Interviewer: The target is a (di)nucleoside polyphosphate hydrolase from a candidate bacterial phylum: MTPKFCFTASVFLIHNDKVLLIKHKKLNMWLGPGGHIDENELPHLAAEREFFEETGLRVKVYSAYKKLSISSKDDRFFHPLPFAINEHWVCKENYERRLLAEKNKAEFAPETKWPKGCEKHLNFTYLAKLIGPLEINPAEGESQEITWFSLEDLKGKDKKGLMEDIFKELLKAFELAKSSHS

The starting design is a 71-residue minibinder: MTKEEYIKLRKEMLEGALEVIRNPNYTKEEKEEVREALLDVRADVKALYGSNDASEELKELFKKVFEEFAK

How does it sit?

Designer: Two helices lie against the target. On the first, Tyr6 touches target Leu45, Arg10 and Glu12 form salt bridges with target Glu48 and Arg58, and Met13 rests on target Glu48 and Ile131. The second runs past target Ile131, Lys129 and Lys60. All structures and outcomes here are model predictions, untested by experiment.

Interviewer: Will the target be bound less tightly after Glu12→His?

Designer: No, it is predicted to be bound far more tightly. Glu12 pairs with the charge of target Arg58, whereas histidine hydrogen-bonds to that residue's backbone and lies against target Phe52. Binder Met1 and Leu48 also pick up contacts. A ring and a backbone bond may be worth more here than a salt bridge that competes with water. This variant becomes the template.

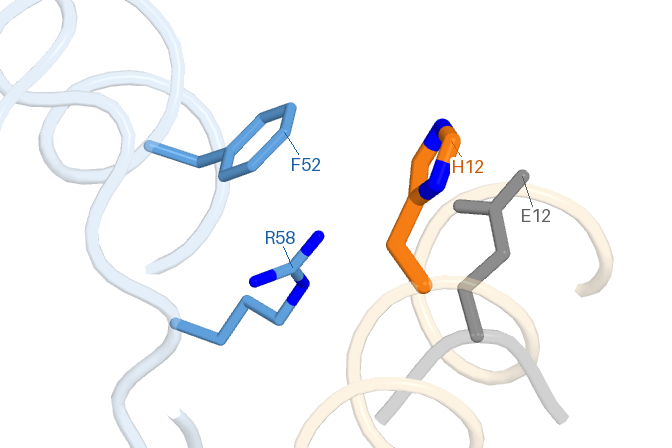
Glu12→His beside target Phe52 and Arg58, with the old side chain gray, the new one orange and target residues blue. Only one of the repeated predictions is pictured each time, with dashes for its possible hydrogen bonds; the discussion ignores those that don't recur across predictions.

Interviewer: Would Ala47→Tyr strengthen how the binder grips the target?

Designer: No, the modelled grip weakens sharply. Alanine touches target Phe77, and tyrosine reaches His79 as well. But binder Leu48 loses His79, and binder Leu38 loses target Ile131, so the bulky ring may be unseating the second helix. Ala47 stays.

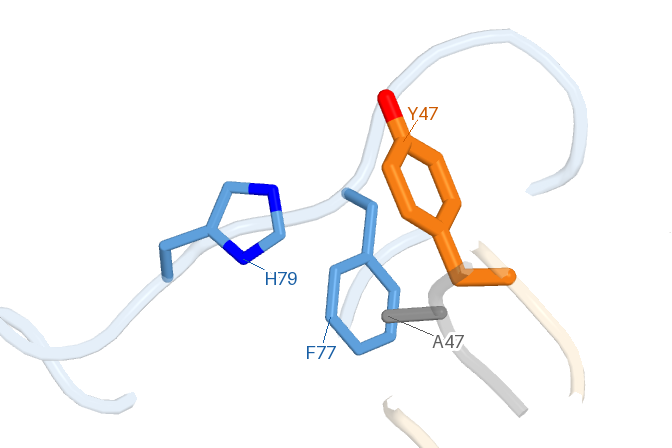
Ala47→Tyr with target Phe77 and His79.

Interviewer: After Val34→Asn, does the binder bind more or less avidly?

Designer: More avidly, the prediction says. Valine rests on target Ile131, while asparagine hydrogen-bonds to the backbone of target Gly132. Binder Met1 and Tyr26 each give up a hydrogen bond, yet the trade is favorable, perhaps because a short amide suits the accessible backbone of this loop. The template now carries His12 and Asn34.

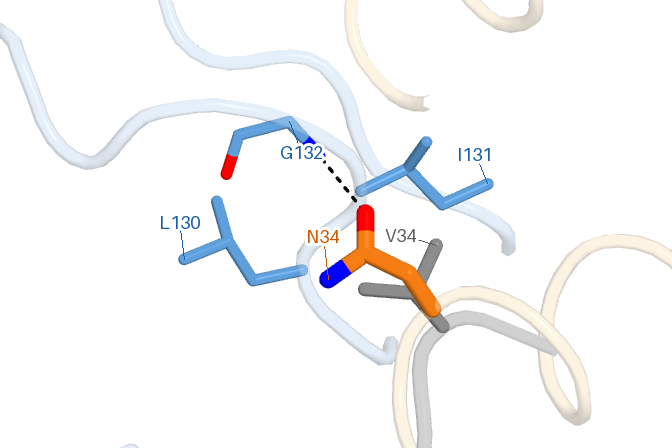
Val34→Asn with target Leu130, Ile131 and Gly132.

Interviewer: On this template, is the interaction likely to be reinforced by Ala47→Tyr?

Designer: No, it is predicted to be undermined. Tyrosine turns a glancing contact with target Phe77 into a fuller one, but binder Met13 loses target Ile131 as binder Asn34 gains it. On both templates, then, the ring disturbs contacts some distance away, which suggests it is hard to accommodate. We keep alanine.

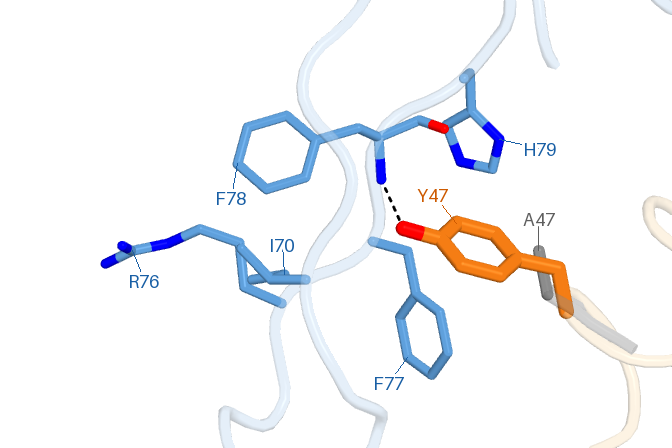
Ala47→Tyr with target Ile70, Arg76, Phe77, Phe78 and His79.

Interviewer: Is it true that Leu9→His would leave binding unaffected?

Designer: No, computed binding drops. Leucine only grazes target Glu48, whereas histidine presses against it and adds a hydrogen bond. Elsewhere some contacts form, while binder Met1 loses target Arg49 and binder Asp44 loses its bond to target His44. Those losses may outweigh the gains, though the contacts don't settle it. Leu9 stays.

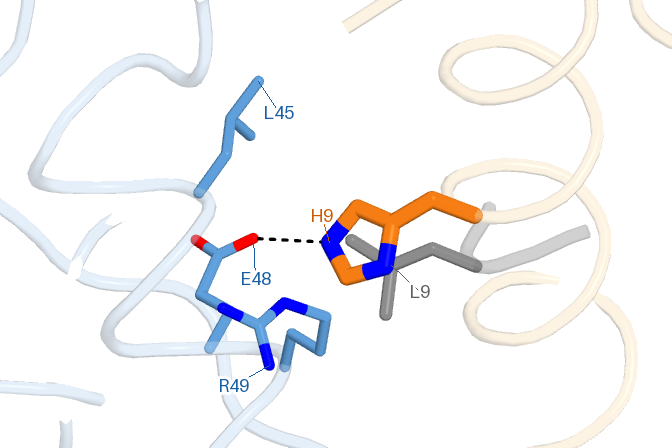
Leu9→His with target Leu45, Glu48 and Arg49.

Interviewer: Does Tyr6→Ala reduce how well the binder holds on?

Designer: Yes, the predicted hold is reduced. Tyrosine covers Leu45 on the target's helix, and alanine makes no lasting contact. It is probably too short to shield that hydrophobic side chain from water, so the template keeps Tyr6.

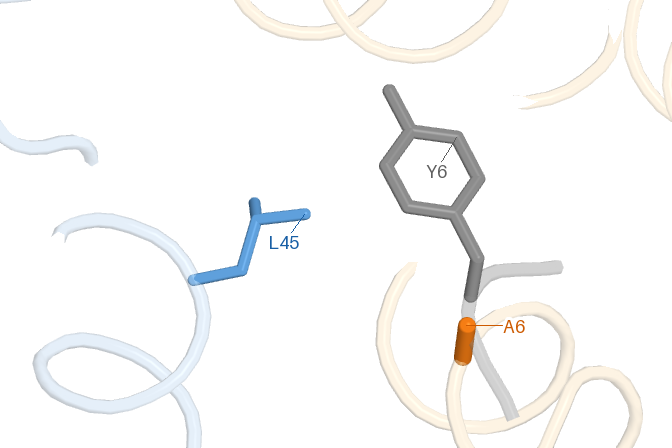
Tyr6→Ala with target Leu45.

Interviewer: Will the target be bound less tightly after Arg10→Glu?

Designer: Yes, much less tightly in the model. Arginine forms a salt bridge with target Glu48, despite lying near the positive target Lys60. Glutamate finds no stable partner and may be repelled by Glu48, which binder Asp44 now also approaches. The change is dropped.

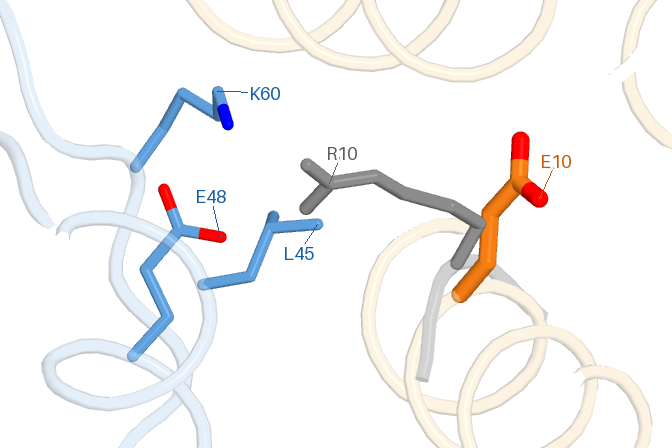
Arg10→Glu with target Leu45, Glu48 and Lys60.

Interviewer: Would Arg10→Gln strengthen the grip?

Designer: No, the predicted grip is again far weaker. Glutamine also loses the bridge and makes no steady contact. Since it is neutral, a negative charge at position 10 cannot be the whole explanation. Both variants point to the value of a long, positive side chain reaching target Glu48. Arg10 stays.

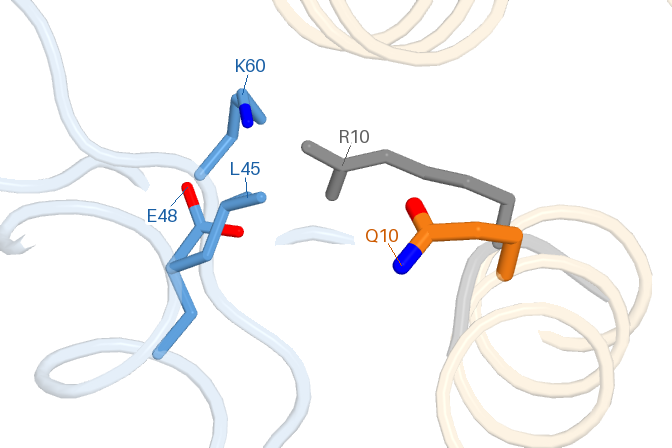
Arg10→Gln with target Leu45, Glu48 and Lys60.

Interviewer: After Met13→Phe, is binding more or less avid?

Designer: Apparently neither; computed binding is about the same. Methionine spans target Glu48 and Ile131. Phenylalanine keeps Ile131 and exchanges Glu48 for Arg58 and Val59 on the target's strand, which looks like an even trade. With no clear gain, the template keeps methionine.

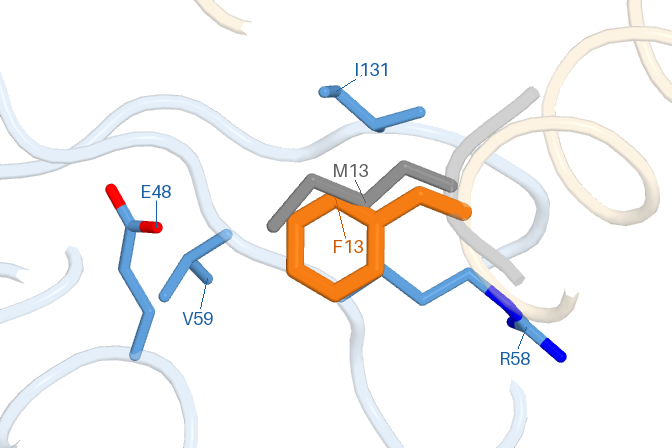
Met13→Phe with target Glu48, Arg58, Val59 and Ile131.

Interviewer: Is the interaction likely to be reinforced by Met13→Leu?

Designer: No, the model has it undermined. Leucine touches target Arg58 and Ile131, but reaches neither Glu48, as methionine does, nor Val59, as phenylalanine does. I infer that this position needs reach as well as hydrophobicity. Met13 remains.

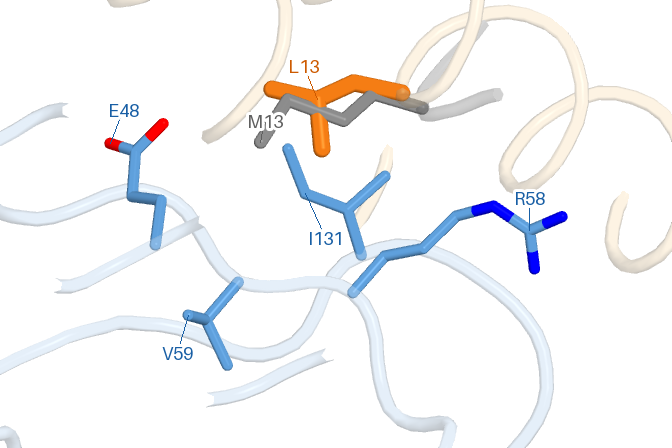
Met13→Leu with target Glu48, Arg58, Val59 and Ile131.

Interviewer: Would Gly16→Glu leave binding unaffected?

Designer: No, predicted binding falls steeply. Glycine merely skims target Arg58, Gly132 and Pro133. Glutamate lies against Pro133 and forms a salt bridge with Arg58, but binder His12 loses its backbone bond there, and binder Met1 loses target Glu41 and Arg49. The added side chain may push the first helix out of place. We keep glycine.

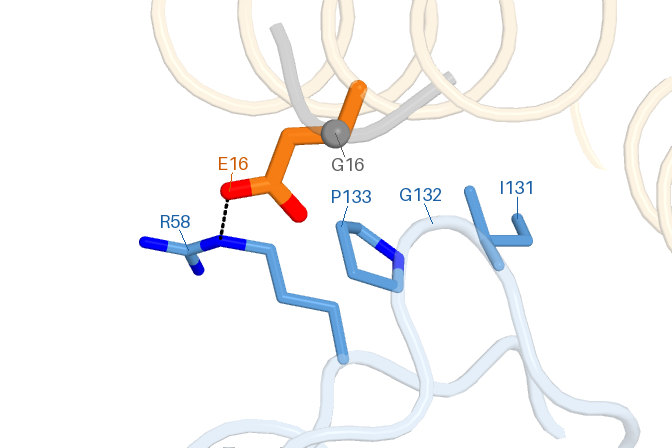
Gly16→Glu with target Arg58, Ile131, Gly132 and Pro133.

Interviewer: Does Glu19→Gln reduce the binder's hold?

Designer: No, the modelled hold is essentially unaffected. Both side chains rest on target Pro133 and have nearly the same shape, so the charge seems to matter little. Glu19 stays.

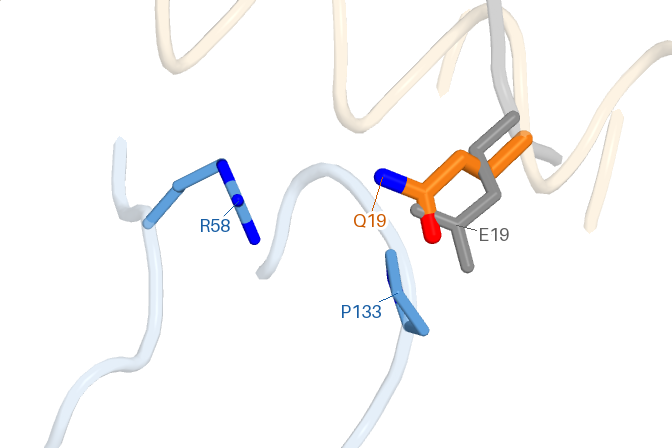
Glu19→Gln with target Arg58 and Pro133.

Interviewer: Will the target be bound less tightly after Asn34→Trp?

Designer: Yes, far less tightly, by prediction. Tryptophan replaces the bond to target Gly132 with one to the backbone of target Leu130 and leans on Ile131, while binder Glu19 loses target Pro133. Valine also touches Ile131 and trails asparagine, so the position seems to favor a compact polar group bonding to Gly132. Asn34 is retained.

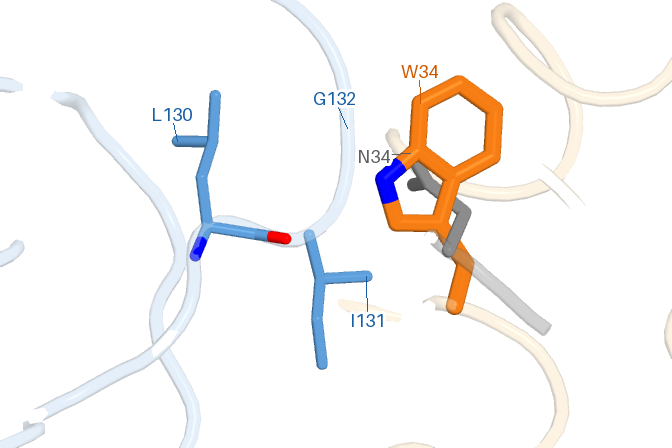
Asn34→Trp with target Leu130, Ile131 and Gly132.

Interviewer: Would Ala17→Ile strengthen the grip?

Designer: No, the computed grip weakens greatly. Alanine just brushes target Ile131 and Gly132. Isoleucine sits against Ile131, but binder Leu38 loses its own contact with that residue. The branched side chain probably crowds a space that is already well filled, so alanine stays.

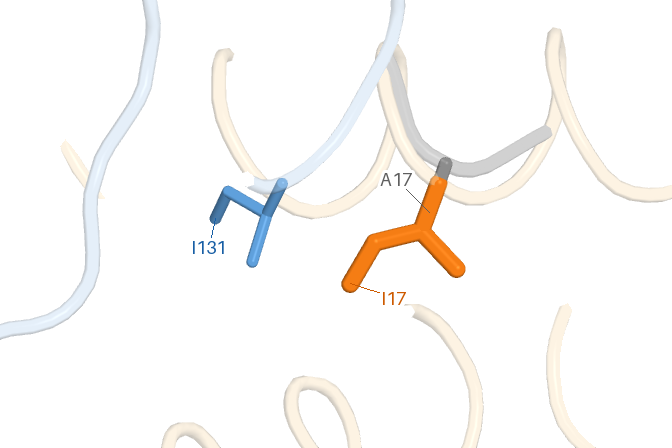
Ala17→Ile with target Ile131.

Interviewer: After Val41→Ile, does the binder bind more or less avidly?

Designer: Less avidly, the model suggests. Both residues lie against target Lys60. Binder Arg10 and Met13 now touch that lysine too, and binder His12 gains packing on target Arg58. These contacts don't readily explain the decline, although crowding around Lys60 is possible. The template keeps valine.

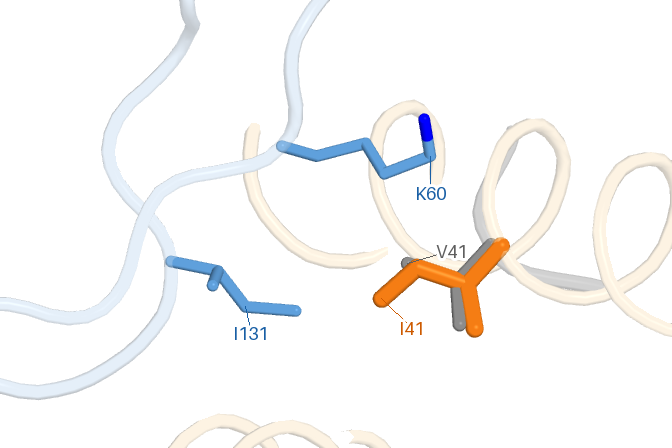
Val41→Ile with target Lys60 and Ile131.

Interviewer: Which design comes out best overall?

Designer: The one with Glu12→His + Val34→Asn. It is predicted to bind far better than the start, and its interface is modelled with confidence.

Its sequence is: MTKEEYIKLRKHMLEGALEVIRNPNYTKEEKEENREALLDVRADVKALYGSNDASEELKELFKKVFEEFAK

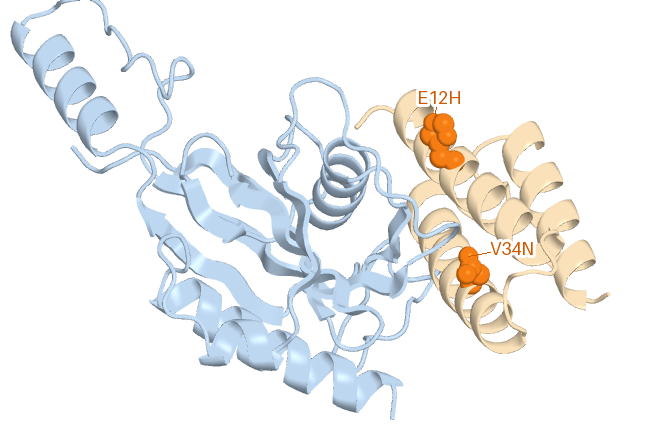
The whole final complex, with the target pale blue, the binder pale orange and the side chains that differ from the start as orange spheres.

Interviewer: What does this target want from a binder?

Designer: The predictions favor three polar anchors: arginine at binder position 10 for target Glu48, histidine at 12 for the backbone of target Arg58, and asparagine at 34 for the backbone of target Gly132. Around them, they favor a large side chain such as tyrosine at 6 to cover target Leu45, and methionine or phenylalanine at 13 against target Ile131. Position 19 accepts glutamate or glutamine.

They also favor leaving binder Gly16, Ala17, Val41 and Ala47 small, and keeping Leu9 over histidine. Avoid losing the Arg10 salt bridge, putting tryptophan at 34, or adding glutamate at 12 or 16 just to pair with target Arg58. Above all, avoid judging a side chain by its own new contacts, since in these models they often come at the expense of contacts elsewhere.